Swapping side chains on a minibinder for a Moraxella DUF4298 protein

The starting design is a 91-residue minibinder that lays two helices against a mostly helical surface of its target, a DUF4298 domain-containing protein from Moraxella. All the structures and outcomes here are computational predictions, and none has been measured in an experiment.

Target sequence, possibly one domain of the protein: MLMSYASKQHHTVLNRLIEMQQLNDDIQAQTQQLKIMLKQIKQLQKQHARLDEFYQKEYQSLCLAYQNGDISEQDLDYVNEQAKTKGYSVLSEDGIWNVLIDAEQTQRALIKQLVNAL

Starting binder: GKVELRIEISAVKDPSNVIIFEYYFPGKEIKKKGLEAPRNLYNAYKEFMRGLLPVNVKLEVEVSSPELEEKAKKMRERLERLAKKAVEASQ

Folding the sequences together gives this model.
């Protein structure tokens, strides 16, 4: 047995430092991702306000235009293709509603989580 | 025929904190009101969310004649989906 008590204690200290170094580095990496997310949240808020304004001022008349044939199914297909949409049409029954509420709810959930951690 | 639609959105913890929308309209306006009522509900929801207040929504639809029931049913079902979403999202 070549390890003394002092050498074993030293090895235990180094293992603790390794663990804490990994934790330090992980926290740094996660903090950088949060900084990116803050920029994304600001952009989301601007986009949300623009879609909300469309919902308030334009959505209903365009839905009626679609219902009465002034906007055709082919027109919506063209719009969806040009926008490269992967979801529902903006003129769908629940599309904009769900997008606006989900974005707002997600931001509230982040606020609640951060408040609880502080 | 006529349609009567009532939407009540209120704070769960203070039911006297309530916003009520009442609509009385001819059957030919079902599609138009089916777009106006959701927007008003969304705007009321936003007011409650400024205070982080969970909400309840109560929805009542009545029609004056049987020929309007199918159109009113579609509108009611859409509003019920949106109301459920608002209630769940507020929590």
């Amino acid at each position: 047995m070549l390890m003394s008590y002092a050498s074993k204690q030293h090895h235990t200290v180094l293992n603790r430092l390794i663990e804490m170094q990994q934790l330090n580095d992980d926290i740094q990496a996660q903090t950088q991702q949060l900084k990116i997310m803050l920029k994304q949240i600001k952009q989301l808020q601007k986009q949300h306000a623009r879609l909300d304004e469309f919902y308030q001022k334009e959505y209903q008349s365009l839905c009626l235009a679609y219902q009465n044939g002034d906007i055709s199914e082919q027109d919506l297909d063209y719009v969806n293709e040009q926008a490269k949409t992967k979801g529902y049409s903006v003129l769908s029954e629940d599309g904009i509603w769900n997008v606006l509420i989900d974005a707002e709810q997600t931001q509230r959930a982040l606020i609640k989580q951060l408040v609880n951690a502080l | 025929g006529k349609v009567e639609l009532r939407i009540e959105i209120s704070a769960v913890k203070d039911p006297s904190n309530v916003i009520i929308f009442e609509y009385y309209f001819p059957g030919k306006e079902i599609k138009k009101k089916g777009l106006e009522a959701p927007r008003n509900l969304y705007n009321a929801y936003k007011e409650f969310m400024r205070g982080l207040l969970p909400v309840n929504v109560k929805l009542e639809v009545e029609v004056s004649s049987p020929e309007l029931e199918e159109k009113a049913k579609k509108m009611r079902e859409r509003l019920e989906r949106l109301a459920k979403k608002a209630v769940e999202a507020s929590q």

The binder's first helix runs from K31, beside target Q67, past Y42, among target Y55, W97, L100 and I101, to M49, beside target R108. Binder L52 follows in a loop. The second helix sets R78, R81 and K85 against the target's acidic E93, D94 and D102. Each variant is built on, and compared with, the running best, initially this design. Swaps always refer to the binder.

Q: What does L41->I + Y42->F do in the first helix?

A: The variant ranks far worse and has no reliable pose. Binder L41 rests on target W97, while Y42 sits in the hydrophobic patch and hydrogen-bonds to target D52. Phenylalanine lacks the hydroxyl for that bond, and isoleucine branches close to the backbone, so either could upset the fit.

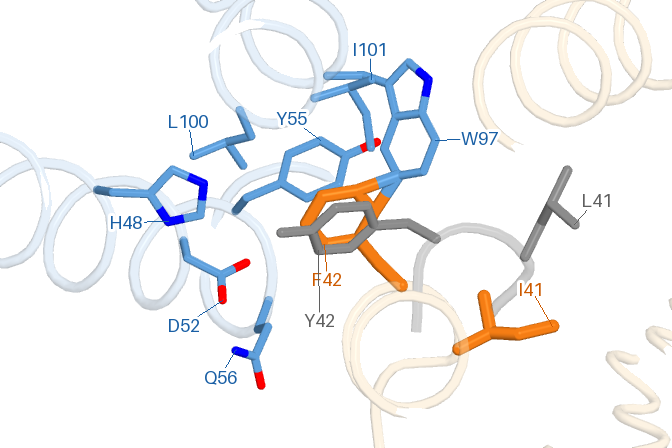
Y42->F and L41->I near target D52, Y55 and W97, with old side chains gray, new ones orange and target residues blue. Each close-up shows one of several predicted models, with close polar atoms joined by dashes; the text counts only contacts that most of the models share.

Q: How does L35->Q + E36->M + A89->N fare?

A: It ranks much lower, and its placement is uncertain. Binder L35 lies against target Q60, C63 and L64, E36 only grazes Q60, and A89 sits against target Q105. Putting polar groups where two nonpolar side chains meet the target may be costly, though the swaps cannot be separated.

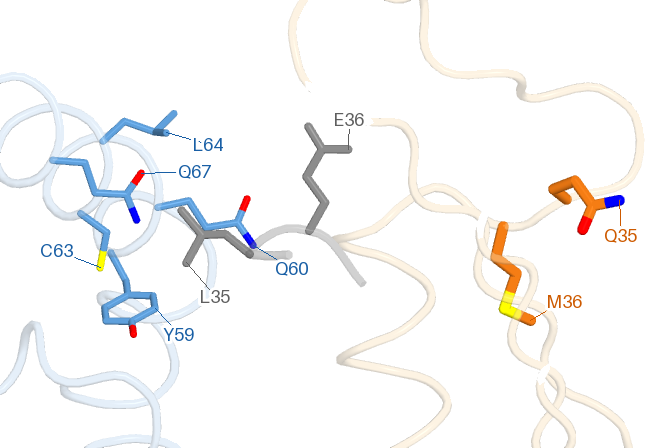
L35->Q and E36->M, overlaid on the earlier pose, near target Q60, C63 and L64.

Q: What about K31->M + Y45->H + K46->R?

A: This is predicted to be very damaging, and no dependable pose emerges. Binder K31 touches target Q67, K46 pairs with target D52, and Y45 covers target I101 while hydrogen-bonding to E104 and R108. Arginine keeps the charge at 46, so the shorter, more polar histidine at 45 is one plausible culprit.

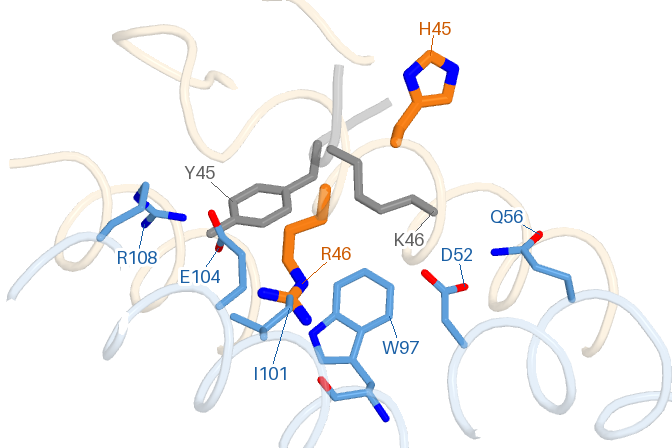
Y45->H and K46->R, overlaid on the earlier pose, near target D52, I101, E104 and R108.

Q: What happens with K46->F + R81->G, one swap in each helix?

A: The variant ranks worse, again without a trustworthy pose. It removes the positive charges that pair binder 46 with target D52 and binder 81 with target E93 and D94. Glycine also tends to destabilize helices, which could add to the cost.

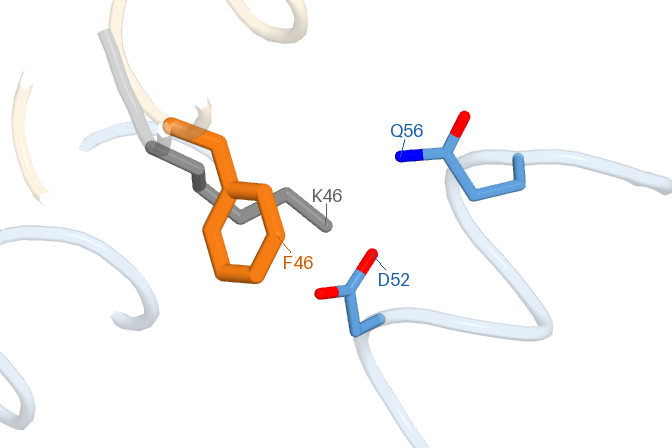
K46->F, overlaid on the earlier pose, near target D52 and Q56.

Q: And K31->F + K46->R?

A: This pair is predicted to bind more tightly and becomes the running best. Where binder K31 touched only target Q67, F31 also covers C63 and L64, although binder L35 gives up its contact with L64. R46 keeps the salt bridge to target D52. A broad ring on a nonpolar patch is an appealing explanation, but arginine may share the credit.

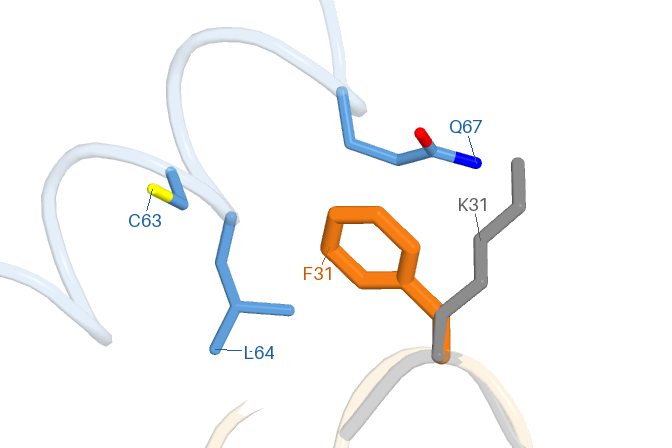
K31->F beside target C63, L64 and Q67.

Q: Where does F31->L + M49->H land?

A: It ranks lower than the running best. Binder L31 keeps target Q67 but no longer reaches C63 or L64. H49 touches target E104 and R108 as methionine did, yet binder Y45 loses its hydrogen bonds to both, and A89 loses its backbone bond to R108. New contacts elsewhere apparently fail to compensate.

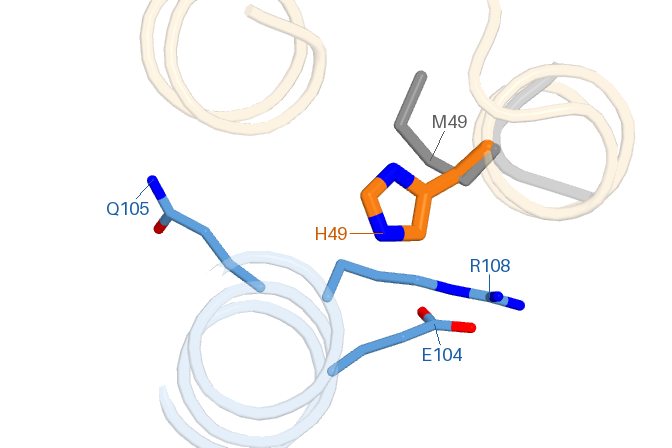
M49->H beside target E104, Q105 and R108.

Q: What is the effect of Y45->F alone?

A: Removing the hydroxyl is predicted to be damaging. The ring stays on target I101, but its hydrogen bonds to E104 and R108 go. Binder Y42 also loses its bond to target D52, while R46 gains a salt bridge to E104. The hydroxyl seems to help here, perhaps by suiting the polar edge of the hydrophobic patch.

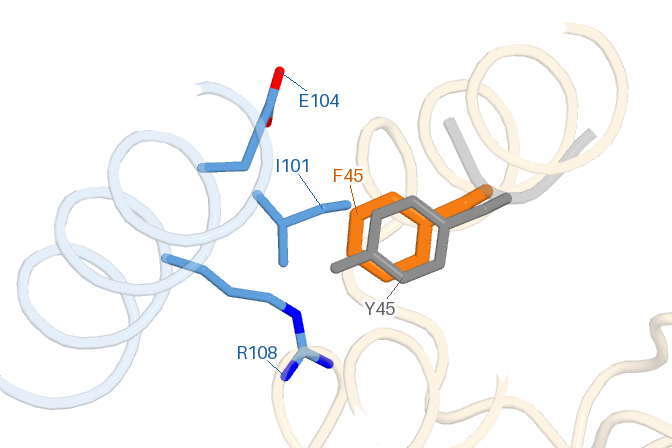
Y45->F beside target I101, E104 and R108.

Q: How about M49->F, a helical turn further along?

A: The design ranks far lower and cannot be placed with confidence. Binder M49 lies against target E104 and R108. A flexible methionine can bend around those long charged side chains, whereas a rigid ring may find no room.

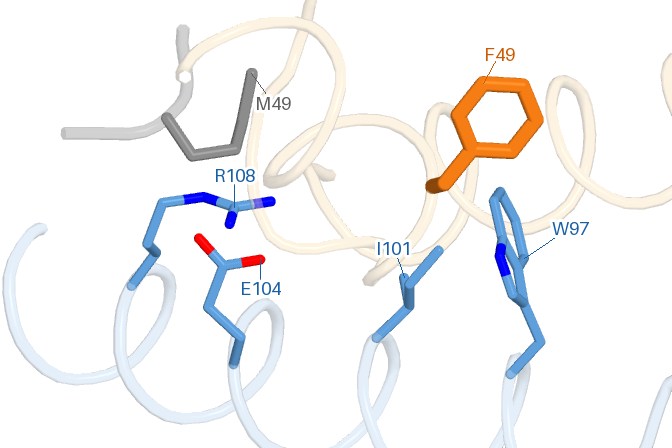
M49->F, overlaid on the earlier pose, near target I101, E104 and R108.

Q: What does L52->W do in the binder's loop?

A: It is predicted to be advantageous and is carried forward. Leucine touched only target R108, while tryptophan spreads across R108, I111 and K112. Its broad face probably suits the isoleucine and the hydrocarbon stems of the two basic residues. Binder R46 gains a salt bridge to target E104, and M49 a backbone hydrogen bond to R108. Binder Y45 loses its bonds to those two residues, so they are evidently not essential in every setting.

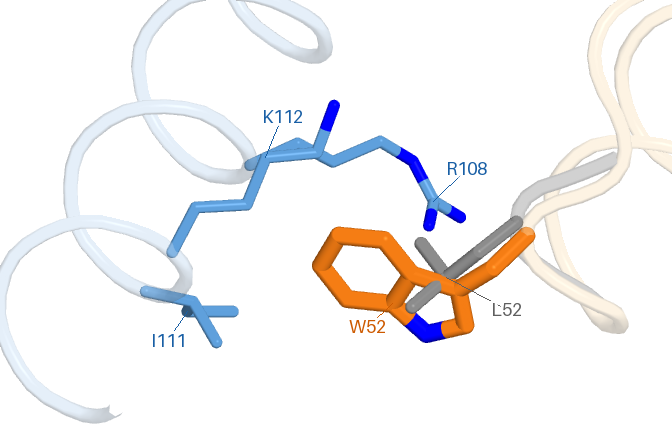
L52->W beside target R108, I111 and K112.

Q: What comes of F25->A + K32->E + P38->K?

A: The trio ranks better and becomes the running best. Binder P38 rested on target W97, whereas K38 hydrogen-bonds to the backbone of target E93, and binder R81 now touches W97. E32 stays against target L64 but drops a backbone bond to Q60, and strand position 25 has no lasting target contact either way. Replacing proline may also steady the helix, though no swap is tested alone.

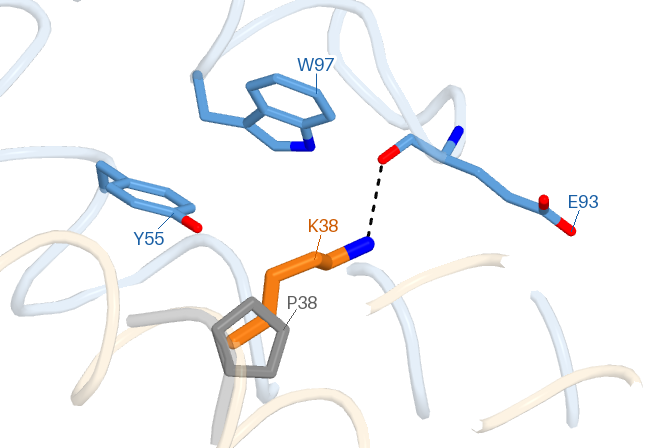
P38->K near target Y55, E93 and W97.

Q: Does Y23->F change anything?

A: It is predicted to be tolerated, ranking about level, and the running best stays as it is. Neither ring at this binder strand position holds a steady contact with the target, which fits the lack of effect.

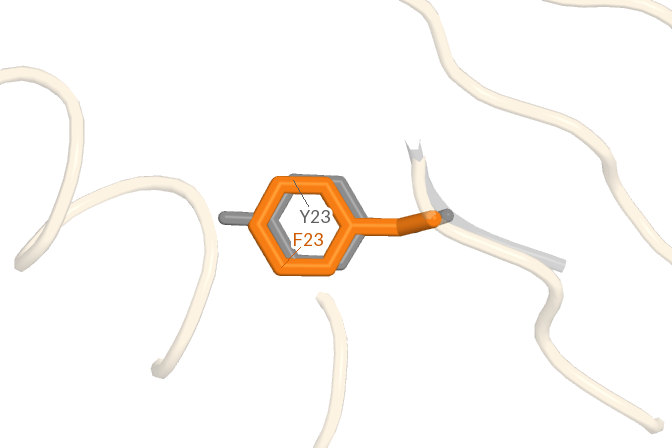
Y23->F, with no target residue near enough to be drawn.

Q: How does M49->D + K85->Y compare?

A: It is predicted to bind far more weakly. Binder D49 gains a salt bridge to target R108 and a hydrogen bond to Q105, but brings its negative charge close to target E104. Binder Y85 keeps lysine's contacts with target W97 and I101, while losing the hydrogen bond to N98 and the salt bridge to D102. Repulsion and lost charge pairing could both contribute.

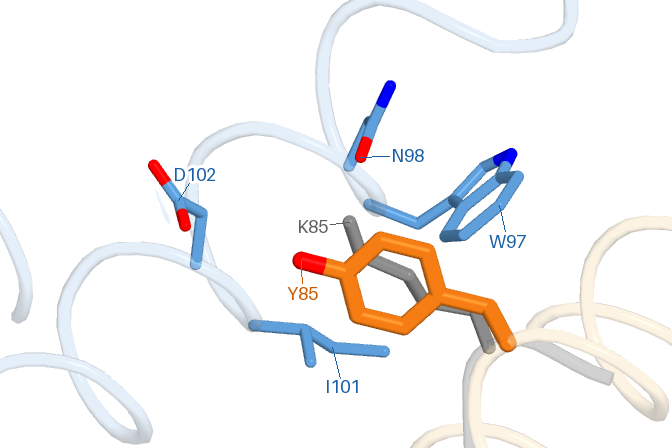
K85->Y beside target W97, N98, I101 and D102.

Q: What follows from F31->V + Y45->Q?

A: The variant ranks much worse. Binder V31 retains target L64 and Q67 but not C63, and Q45 still touches target I101. The contacts change only modestly for so large a drop, though both swaps replace a ring with something smaller that probably covers less nonpolar surface.

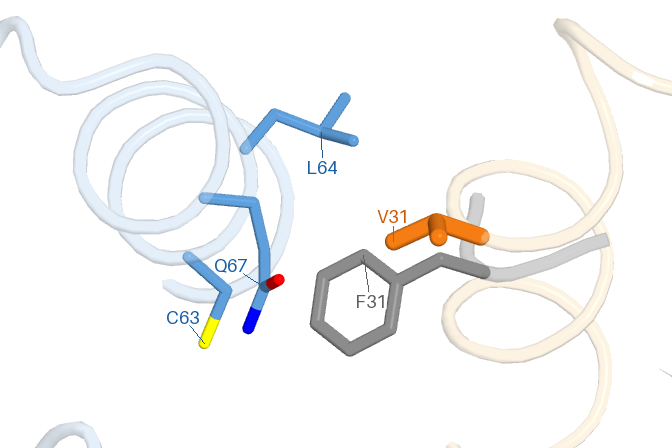
F31->V beside target C63, L64 and Q67.

Q: What about R39->W + N43->L in the middle of the first helix?

A: Predicted binding is much weaker. Binder W39 lies on target Y55 and Q56, as arginine did, but loses the hydrogen bond to Q60. Binder N43 was hydrogen-bonded to target Q56, and L43 holds no steady contact. This glutamine-lined stretch appears to prefer polar partners.

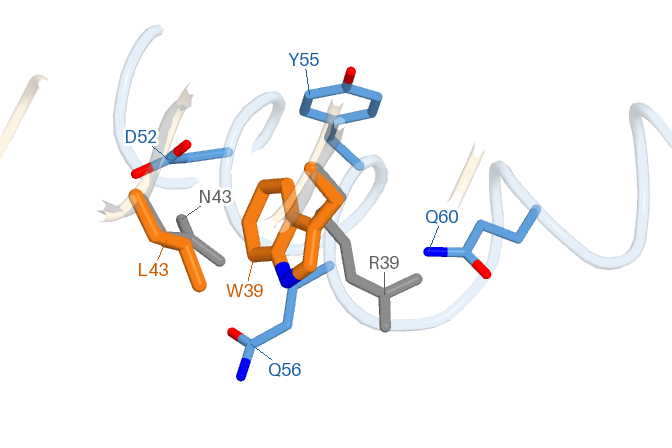
R39->W and N43->L near target Y55, Q56 and Q60.

Q: How does the design respond to F31->Y + K85->Y?

A: It ranks lower. Binder Y31 touches the same target residues as phenylalanine, while Y85 rests on target N98 and I101, without lysine's hydrogen bond to N98 or salt bridge to D102. That salt bridge is missing from both K85->Y variants, suggesting that the charge matters, though the added hydroxyl at 31 could also be unwelcome.

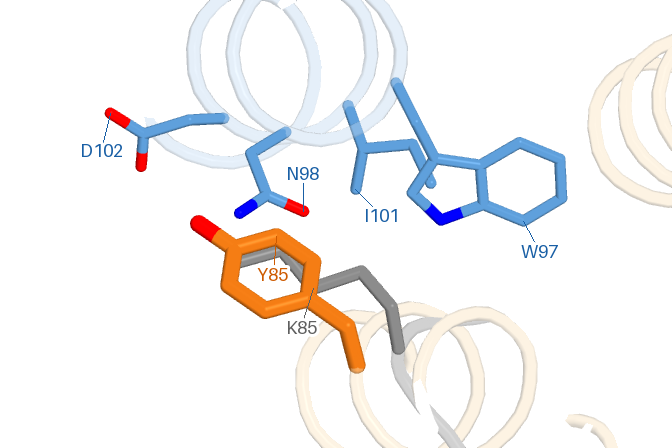
K85->Y near target W97, N98, I101 and D102.

Q: What is the result of R39->M + Y42->T + R81->M?

A: The combination is predicted to be severely damaging. Binder T42 touches and hydrogen-bonds to target W97, but gives up tyrosine's hold on D52, Y55, L100 and I101. M39 loses the bond to target Q60, and M81 forfeits the salt bridges to target E93 and D94. Even the unchanged binder K85 parts from target D102. Packing and charge pairing suffer together, so the blame cannot be assigned.

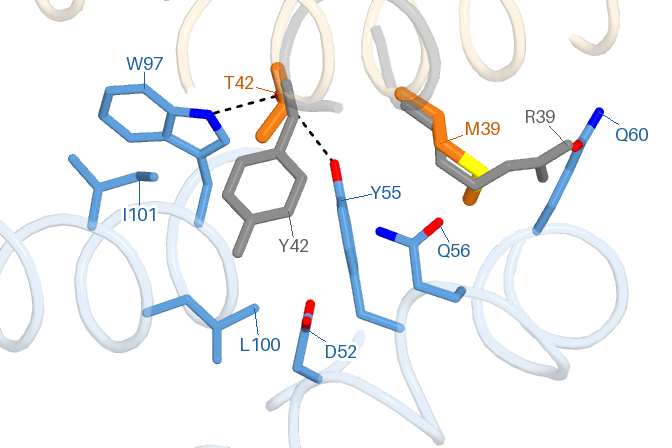
Y42->T and R39->M near target D52, Y55, Q60, W97, L100 and I101.

Q: What does Y24->R + E47->L do?

A: It ranks higher and takes over as the running best. Neither binder position, 24 in a strand or 47 in the first helix, has a steady target contact before or after. The contacts do not explain the gain, which might arise from the binder's own fold or overall charge.

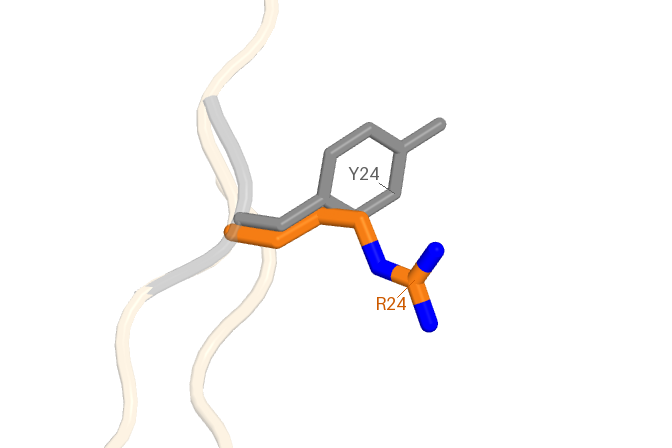
Y24->R, with no target residue close enough to appear.

Q: And E32->K + N43->Q?

A: This variant ranks far worse. Binder K32 still touches target L64, and Q43 still hydrogen-bonds to target Q56. Elsewhere, binder F31 slips off target C63 and R39 off target Y55, while L41 and Y42 gain target W97. The longer amide or the reversed charge may shift the helix, but the contacts hardly account for the size of the drop.

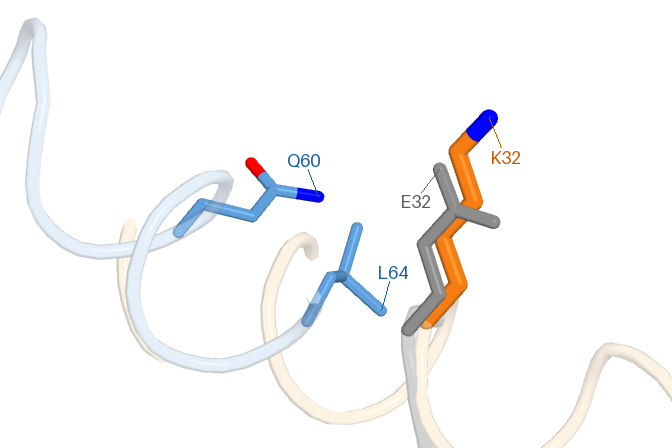
E32->K near target Q60 and L64.

Q: How does R39->K rank?

A: About the same, so it is predicted to be tolerated but is not carried forward. Binder K39 keeps the packing against target Y55 and Q56, and trades the hydrogen bond to Q60 for one to the backbone of Q56. The Q60 bond itself thus seems dispensable, at least when a long, basic side chain finds another partner.

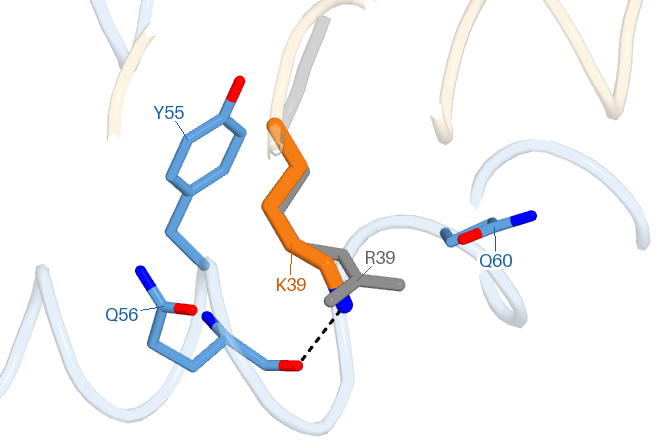
R39->K beside target Y55, Q56 and Q60.

The best design overall carries Y24->R + F25->A + K31->F + K32->E + P38->K + K46->R + E47->L + L52->W. It ranks far better than the start, and its predicted interface is confident.

Final binder: GKVELRIEISAVKDPSNVIIFEYRAPGKEIFEKGLEAKRNLYNAYRLFMRGWLPVNVKLEVEVSSPELEEKAKKMRERLERLAKKAVEASQ

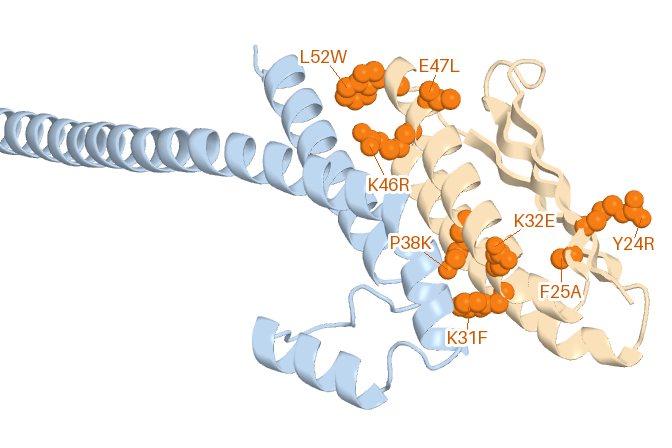
The final complex, with the target pale blue, the binder pale orange and side chains that differ from the start as orange spheres.

For this target, the predictions favor large aromatic residues at both ends of the binding face: binder F31 over target C63, L64 and Q67, and binder W52 over target R108, I111 and K112. Between them, they favor tyrosine at 42, against target Y55, L100 and I101 and bonded to D52, tyrosine at 45 over I101, and flexible methionine at 49. The support for 45, 49 and 52 includes single swaps, while the rest is inferred from combinations.

Around that core, the favored design matches the target's polar groups. Binder R46 pairs with target D52 and E104, R78 and R81 with the E93 and D94 loop, and K85 with D102, while K38 bonds to the backbone of E93. Arginine or lysine at binder 39 and asparagine at 43 suit the surface around target Q56.

The predictions argue against shrinking the interface rings, removing those positive charges, putting phenylalanine at 49 or placing an acid next to target E104. Even mild-looking swaps at the interface, such as Y45->F, deserve caution.